The target is 4a-hydroxytetrahydrobiopterin dehydratase from Alphaproteobacteria.

Target sequence: MEDGWREADGALLKSFRFRDFSEAFGFLARVALHAEKVDHHPEFTSVWNRVDFRLTSHDRGGVTERDHALAAAIDALDQRTSA

Starting minibinder, 94 residues: SSRKERKAMVEQALKEAIKKKAAMQLFFKTFIKTLQGYIADQKAEAAANGNSPAALGYIAGAEAIVKVLKAILKSFTKYHKADIKEVKRQLAAV

A model of the two together, with the target as the first chain:
């Protein structure tokens, strides 16, 4: 998977690791505002500096184009090294 | 049949709106819990290091952010409920 997202069990999965909690929190805040704007919210868990996403369309029973769009948007919000 | 098709479309839209509200609420509740866990860790660290005024001030600031996130969750919940109410009005008009 070239973008680092892996499809498993009807979902797209990816983990992000940051320098510390502050950076992970700021990233999650940007994801939160985007998710509300497009009305599609990921599932996630967070342990200190790591965020694990699970993207799926519960109303459609699996991965849809909206999940791929959300994955791309989340990647774009993680612009730590590409400025 | 055309009226029946429109009703089925609006009924599906209602189900989707309810599920989208629930997904938003779960996301923000998880986000709030994450910050609360971080704050608990910071309180333990502060206590272990003598509860300096700087550490307590930082913790108070983080707790204020929790309050902001709760207010945002409440505001977005209100908007989603308004959307659901409008779809219900449309369903009644079919």
């Amino acid at each position: 998977m070239e973008d680092g997202w892996r499809e498993a069990d009807g979902a797209l999965l990816k983990s992000f690791r940051f320098r510390d909690f502050s950076e992970a929190f700021g990233f999650l805040a940007r994801v939160a505002l985007h998710a509300e704007k497009v009305d599609h919210h990921p599932e996630f868990t967070s342990v200190w500096n790591r965020v694990d996403f699970r993207l799926t369309s519960h109303d459609r029973g699996g991965v849809t184009e909206r999940d791929h769009a959300l994955a791309a948007a989340i990647d774009a919000l993680d612009q730590r090294t590409s400025a | 049949s055309s009226r029946k098709e429109r009703k089925a479309m609006v009924e599906q839209a209602l189900k989707e709106a309810i599920k989208k509200k629930a997904a938003m609420q779960l996301f923000f509740k998880t986000f709030i819990k994450t910050l609360q866990g971080y704050i608990a860790d910071q309180k333990a660290e502060a206590a272990a290091n003598g509860n300096s005024p700087a550490a307590l001030g930082y913790i108070a600031g983080a707790e204020a952010i929790v309050k902001v996130l709760k207010a945002i969750l409440k505001s977005f919940t209100k908007y989603h409920k308004a959307d659901i109410k409008e779809v219900k009005r449309q369903l009644a008009a079919v």

All structures and binding effects here are computed rather than measured, so they may be mistaken.

## Round 1: F28W

The mutation F28W, in the binder's first helix, is expected to help a great deal. Phenylalanine rests against target A32, and tryptophan keeps that contact while adding a hydrogen bond to target E36. The likely advantage is that an indole offers both a broad nonpolar face and an NH donor. Binder H80 loses its own hydrogen bond to E36, and binder I65 leaves target F25, but the variant still becomes the parent, the design on which further mutations are made.

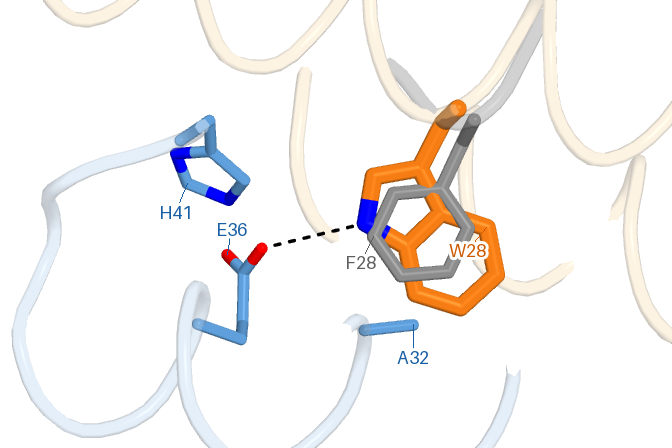
F28W beside target A32, E36 and H41, with the old side chain in gray, the new one in orange and target residues in blue. Each close-up shows one of several predicted models, with close polar atoms joined by dashes; a bond that most other predictions lack is treated as absent in the text.

## Round 2: F31L

F31L, one turn along the same helix, is predicted to be neutral. The phenylalanine lies on a nonpolar patch formed by target F25, L28, A29 and A32. Leucine keeps F25 and L28 and trades the alanines for target F44, apparently an even exchange. The parent retains F31.

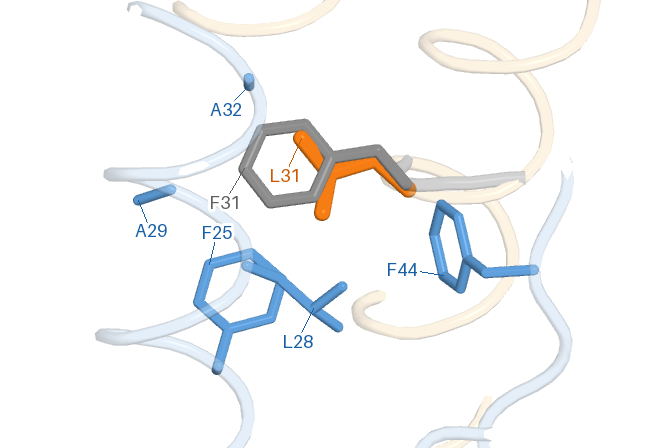
F31L with target F25, L28, A29, A32 and F44.

## Round 3: F31M

With F31M, the design scores about level with the parent. Flexible, nonpolar methionine also gives up target A29 and A32 and settles against F25, L28 and F44, while binder W28 gains packing against target E36. This patch seems to accept hydrophobic bulk with or without a ring. The mutation is not kept.

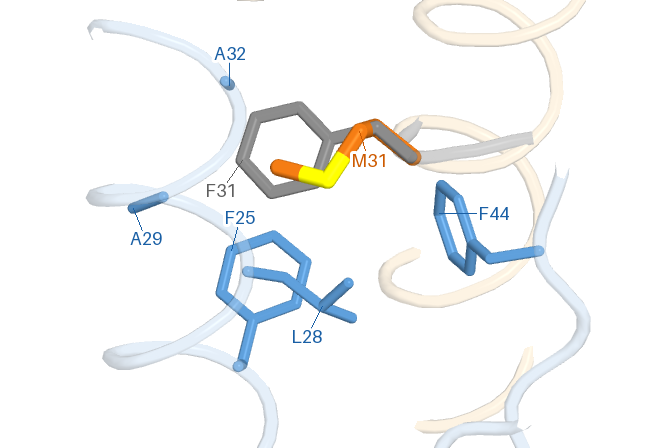
F31M among target F25, L28, A29, A32 and F44.

## Round 4: F27I

F27I, in the first helix, comes out far behind in the prediction and is dropped. The parent's ring nestles among target V31, A32, H41, P42 and F44, where a helix, a loop and a strand meet. With isoleucine, the binder cannot be placed reliably, so there are no new contacts to read. A shorter, branched side chain probably cannot span this site.

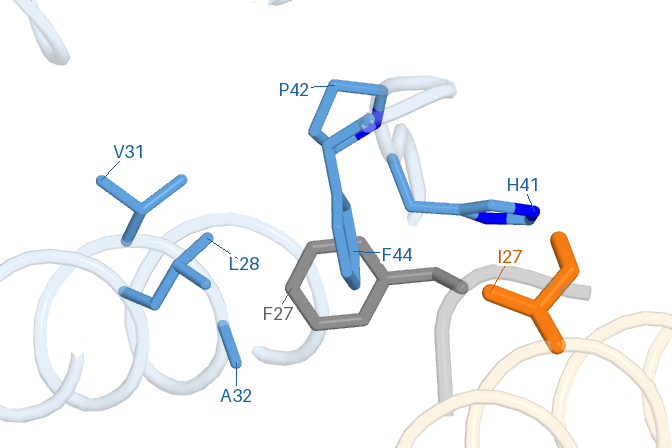
F27I with target V31, A32, H41, P42 and F44.

## Round 5: T34W

T34W is predicted to be strongly deleterious. The small threonine, on the first helix, touches target F21, whereas the tryptophan variant yields no trustworthy model of the complex. An aromatic neighbor does not guarantee room for another ring, and the indole may simply crowd the interface. T34 stays.

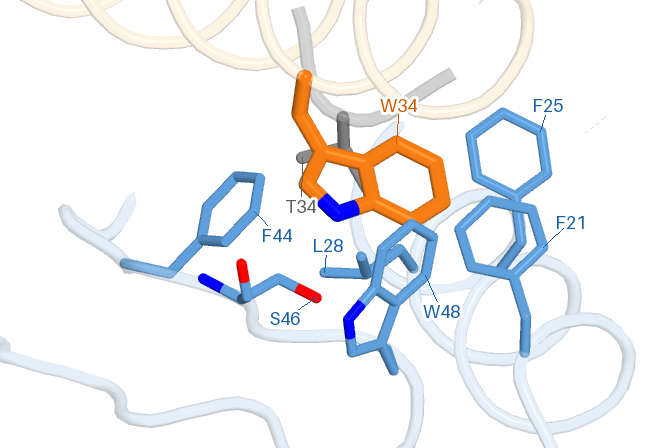
T34W laid onto the parent's pose, near target F21, F25, F44 and W48.

## Round 6: K20D

Reversing a charge in the first helix with K20D is expected to hurt badly. The lysine lies against target D39 and hydrogen-bonds to its backbone, although it is also near the positive target R66. With aspartate, the binding arrangement becomes uncertain. Repulsion from D39 plausibly outweighs any attraction to R66, and the parent keeps its lysine.

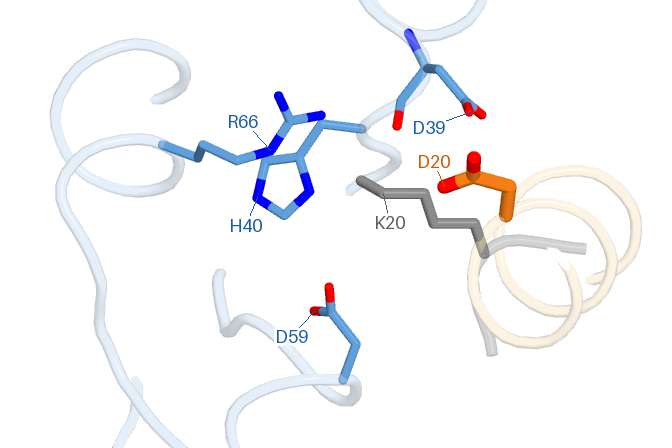
K20D overlaid on the parent's pose, with target D39, H40, D59 and R66.

## Round 7: W28Y

W28Y scores far below the parent and is set aside. Tyrosine still hydrogen-bonds to target E36 and leans against it, but lacks tryptophan's contact with target A32. Binder F31 also leaves A32, and new contacts from binder K19 to target H58 and binder F31 to target F44 do not make up the difference. The hydrogen bond appears insufficient without nonpolar cover over A32.

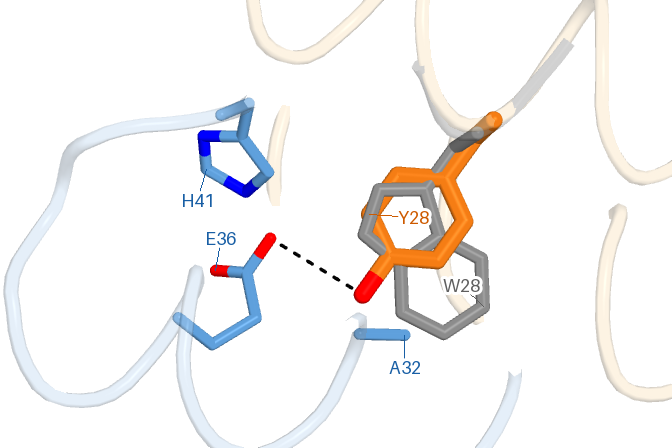
W28Y beside target A32, E36 and H41.

## Round 8: K19S

K19S, in the first helix, comes out ahead in the prediction and joins F28W in the parent. Both the long, positive lysine and the small, polar serine rest against D59 in a target helix, so the contacts do not explain the gain. Notice, though, that the lysine has no salt bridge to lose: opposite charges can be neighbors without pairing.

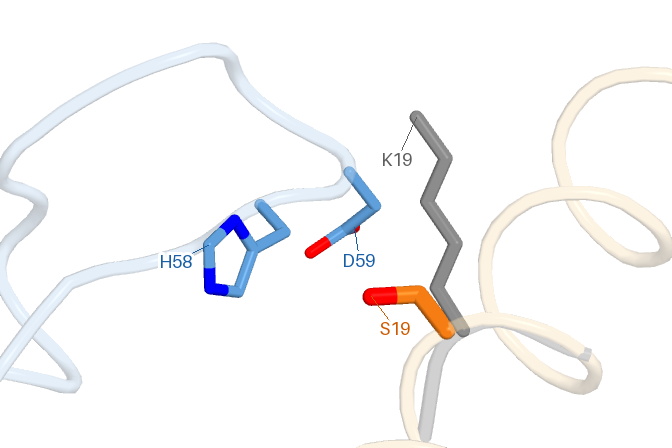
K19S next to target H58 and D59.

## Round 9: F76R

In the binder's second helix, F76R is predicted to be highly beneficial. Phenylalanine sets an uncharged ring against the acidic target E36. Arginine preserves the packing and adds a salt bridge, which probably accounts for the gain by giving the carboxylate a complementary charge. The parent now carries K19S/F28W/F76R, and engages E36 from both its first and second helices.

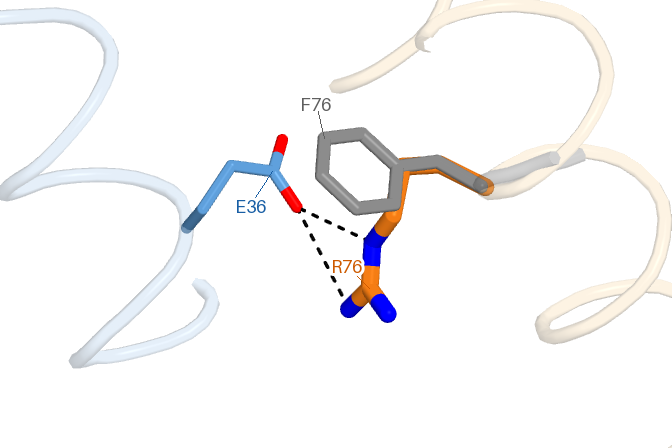
F76R facing target E36.

## Round 10: F31L

On this updated parent, F31L again makes no appreciable difference to the prediction. Leucine holds target F25 and L28 and exchanges A29 and A32 for F44, while binder K20 picks up packing against target D39. The tolerance at position 31 thus survives the changes made elsewhere, and F31 remains.

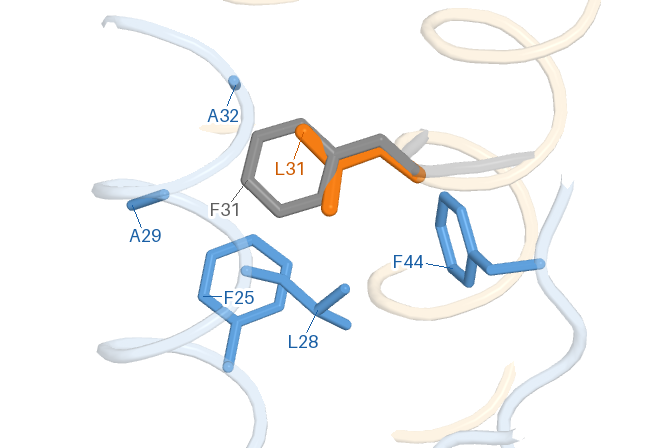
F31L against target F25, L28, A29, A32 and F44.

## Round 11: F27Q

F27Q is expected to hurt severely and is not carried forward. The phenylalanine fits against target V31, A32, H41, P42 and F44, but with glutamine no dependable placement of the binder emerges. Since nonpolar isoleucine also fares poorly, polarity is unlikely to be the whole problem. Both replacements lack a large, flat ring.

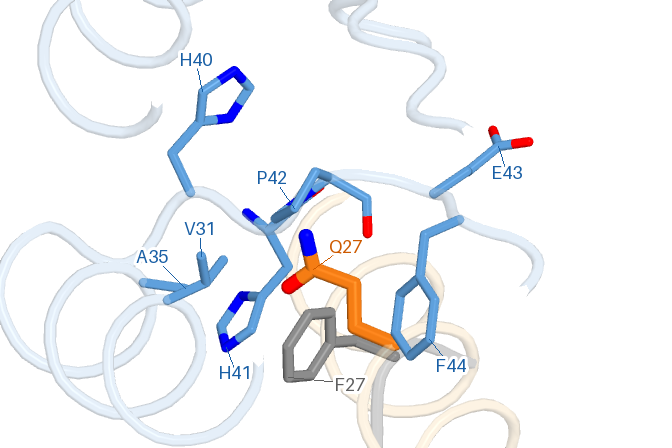
F27Q laid onto the parent's pose, among target V31, H41, P42 and F44.

## Round 12: K20R

The conservative mutation K20R is predicted to be neutral. Arginine maintains the salt bridge that lysine makes with target D39 in this parent, adds packing there, and avoids the close approach to target R66. Elsewhere, binder Q12 loses a hydrogen bond to the backbone of target D59, and binder E16 loses a salt bridge to R66. These changes may cancel. Taken with K20D, the result suggests that positive charge is what matters here. K20 stays.

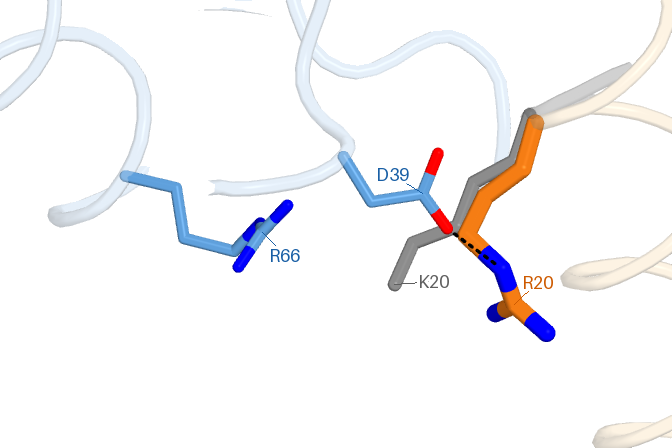
K20R with target D39 and R66.

## Round 13: W28R

W28R falls far behind the parent in the prediction, so tryptophan is retained. Arginine forms a salt bridge with target E36 but gives up the indole's packing against both A32 and E36. Binder K20 also loses its bridge to target D39 and binder R76 its packing against E36, though binder T34 reaches target F25. The residue that suits position 76 does not suit position 28, perhaps because E36 already has a positive partner and A32 needs a nonpolar one.

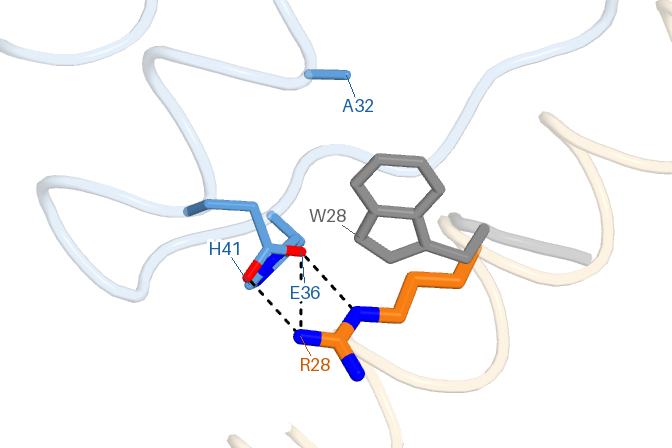
W28R near target A32, E36 and H41.

## Round 14: L35Y

L35Y, in the first helix, scores about the same as the parent. Leucine touches both F21 and F25 of the target, while tyrosine touches only F25. Binder T34 gains contact with F25, but binder K15 parts from target D59 and binder F31 from target A32. The larger side chain seems to be accommodated without net benefit, and L35 is kept.

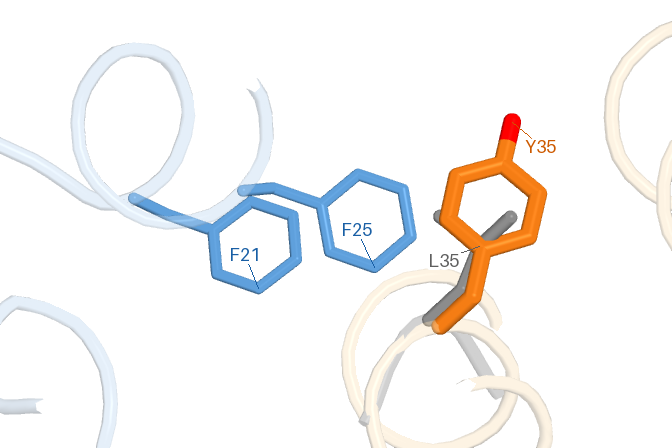
L35Y alongside target F21 and F25.

## Round 15: F27I

Repeated on the current parent, F27I is again predicted to be very deleterious. The ring's fit among target V31, A32, H41, P42 and F44 gives way to a complex too uncertain to interpret. The gains from K19S and F76R apparently cannot compensate, which supports reading binder F27 as an anchor. The parent is unchanged.

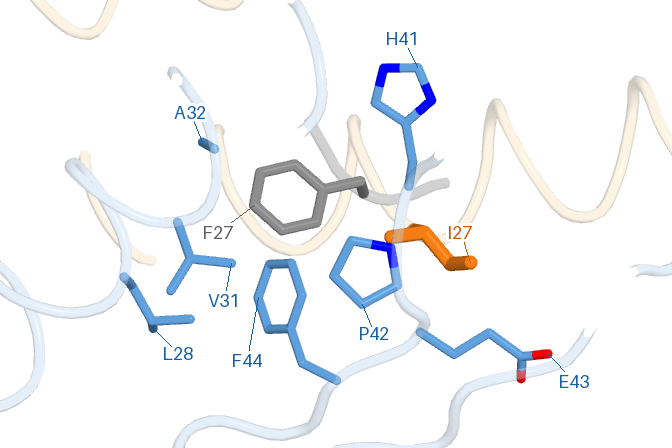
F27I surrounded by target V31, A32, H41, P42 and F44.

## Round 16: E16R

E16R reverses a charge in the first helix and is expected neither to help nor to hurt. Glutamate forms a salt bridge with target R66 while lying against the negative target D59. Arginine touches both, relieving the like-charge pairing with D59 but creating one with R66 and losing the bridge. Between opposite charges, either choice is probably a compromise. E16 remains.

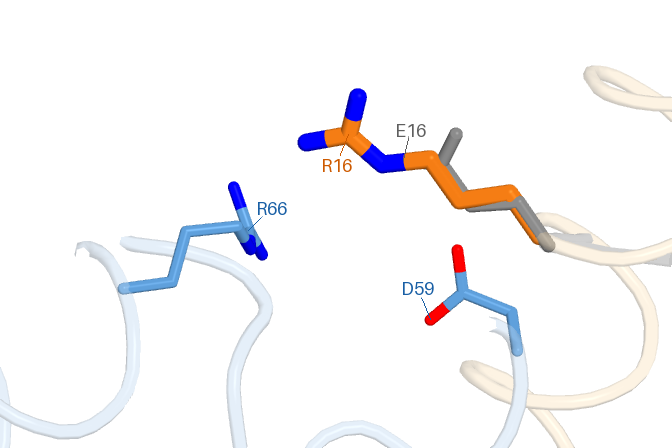
E16R with target D59 and R66.

## Round 17: K15M

The prediction puts K15M, also in the first helix, level with the parent. Lysine rests against target D59, which methionine only grazes. Binder Q12 loses its hydrogen bond to the D59 backbone, while binder K20 gains packing against target D39. Neither the charge nor the contact at position 15 appears decisive, and the mutation is not adopted.

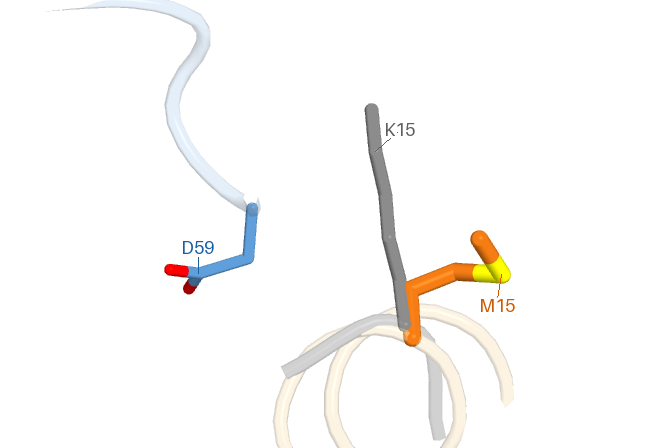
K15M beside target D59.

## Round 18: R76N

R76N scores below the parent. Asparagine can hydrogen-bond to target E36, but it is short and uncharged, and arginine's salt bridge and packing both disappear. Binder H80 gains a hydrogen bond to target D39, while binder K15 leaves target D59. A neutral polar contact seems a poorer match for E36 than a long, positive side chain, so R76 stays.

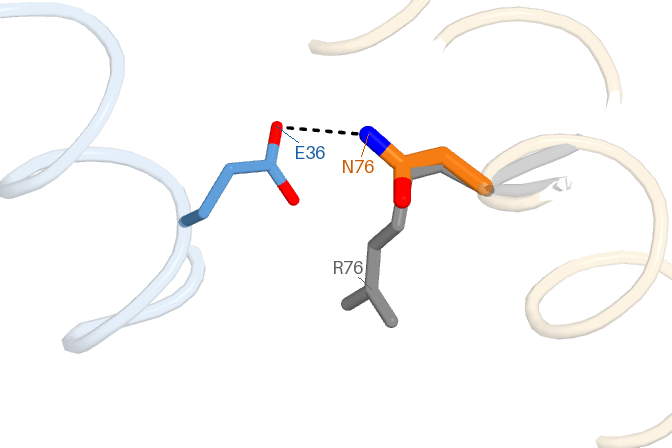
R76N facing target E36.

## Round 19: H80K

H80K, in the second helix, is predicted to be neutral. Histidine hardly reaches D39 in the target's loop, whereas lysine forms a salt bridge with it. Binder T34 gains contact with target F25, but binder Q12 loses its hydrogen bond to the target D59 backbone and binder F31 leaves target A32. Those losses may offset the bridge, or D39 may gain little from a partner beyond binder K20. The parent keeps H80.

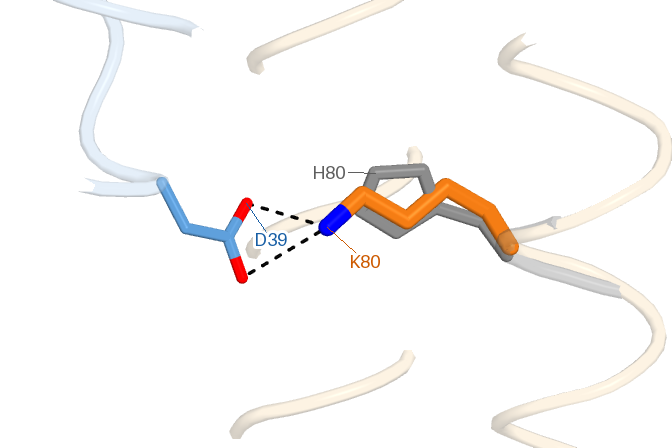
H80K near target D39.

## What the predictions favor

The best design overall is K19S/F28W/F76R, which comes out far ahead of the start in the prediction and has a confidently modelled interface.

Final sequence: SSRKERKAMVEQALKEAISKKAAMQLFWKTFIKTLQGYIADQKAEAAANGNSPAALGYIAGAEAIVKVLKAILKSRTKYHKADIKEVKRQLAAV

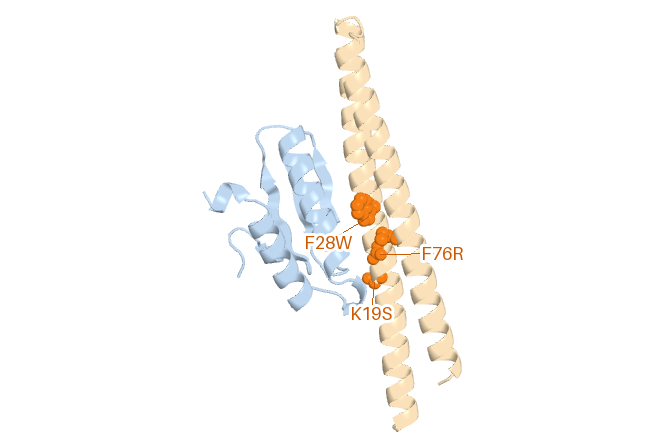
The whole final complex, with the target in pale blue, the binder in pale orange and the side chains changed by K19S/F28W/F76R as orange spheres.

The predictions favor a binder helix that lays nonpolar side chains along the target's hydrophobic surface. Binder F27 appears to anchor it among target V31, A32, H41, P42 and F44, and neither isoleucine nor glutamine can stand in. Position 28 does best with tryptophan, the only residue tried that both covers target A32 and hydrogen-bonds to target E36. Toward target F21 and F25 there is more freedom: binder position 31 accepts phenylalanine, leucine or methionine, and position 35 leucine or tyrosine. Position 34, however, strongly prefers its small threonine to tryptophan.

Beside this surface, the predictions favor positive partners for the target's acids: arginine at binder position 76 for E36, and lysine or arginine at position 20 for D39. Near target D59, serine is preferred to lysine at binder position 19 for reasons that remain unclear, while the charge changes tried at positions 15 and 16 matter little.

The changes to avoid, as modelled, are removing the binder's ring at 27, giving up nonpolar cover at 28, crowding 34, placing an acid at 20 and leaving 76 uncharged. A new salt bridge is best judged by what it replaces and what shifts around it, since one accompanies a large predicted gain at position 76, no change at 80 and a large loss at 28.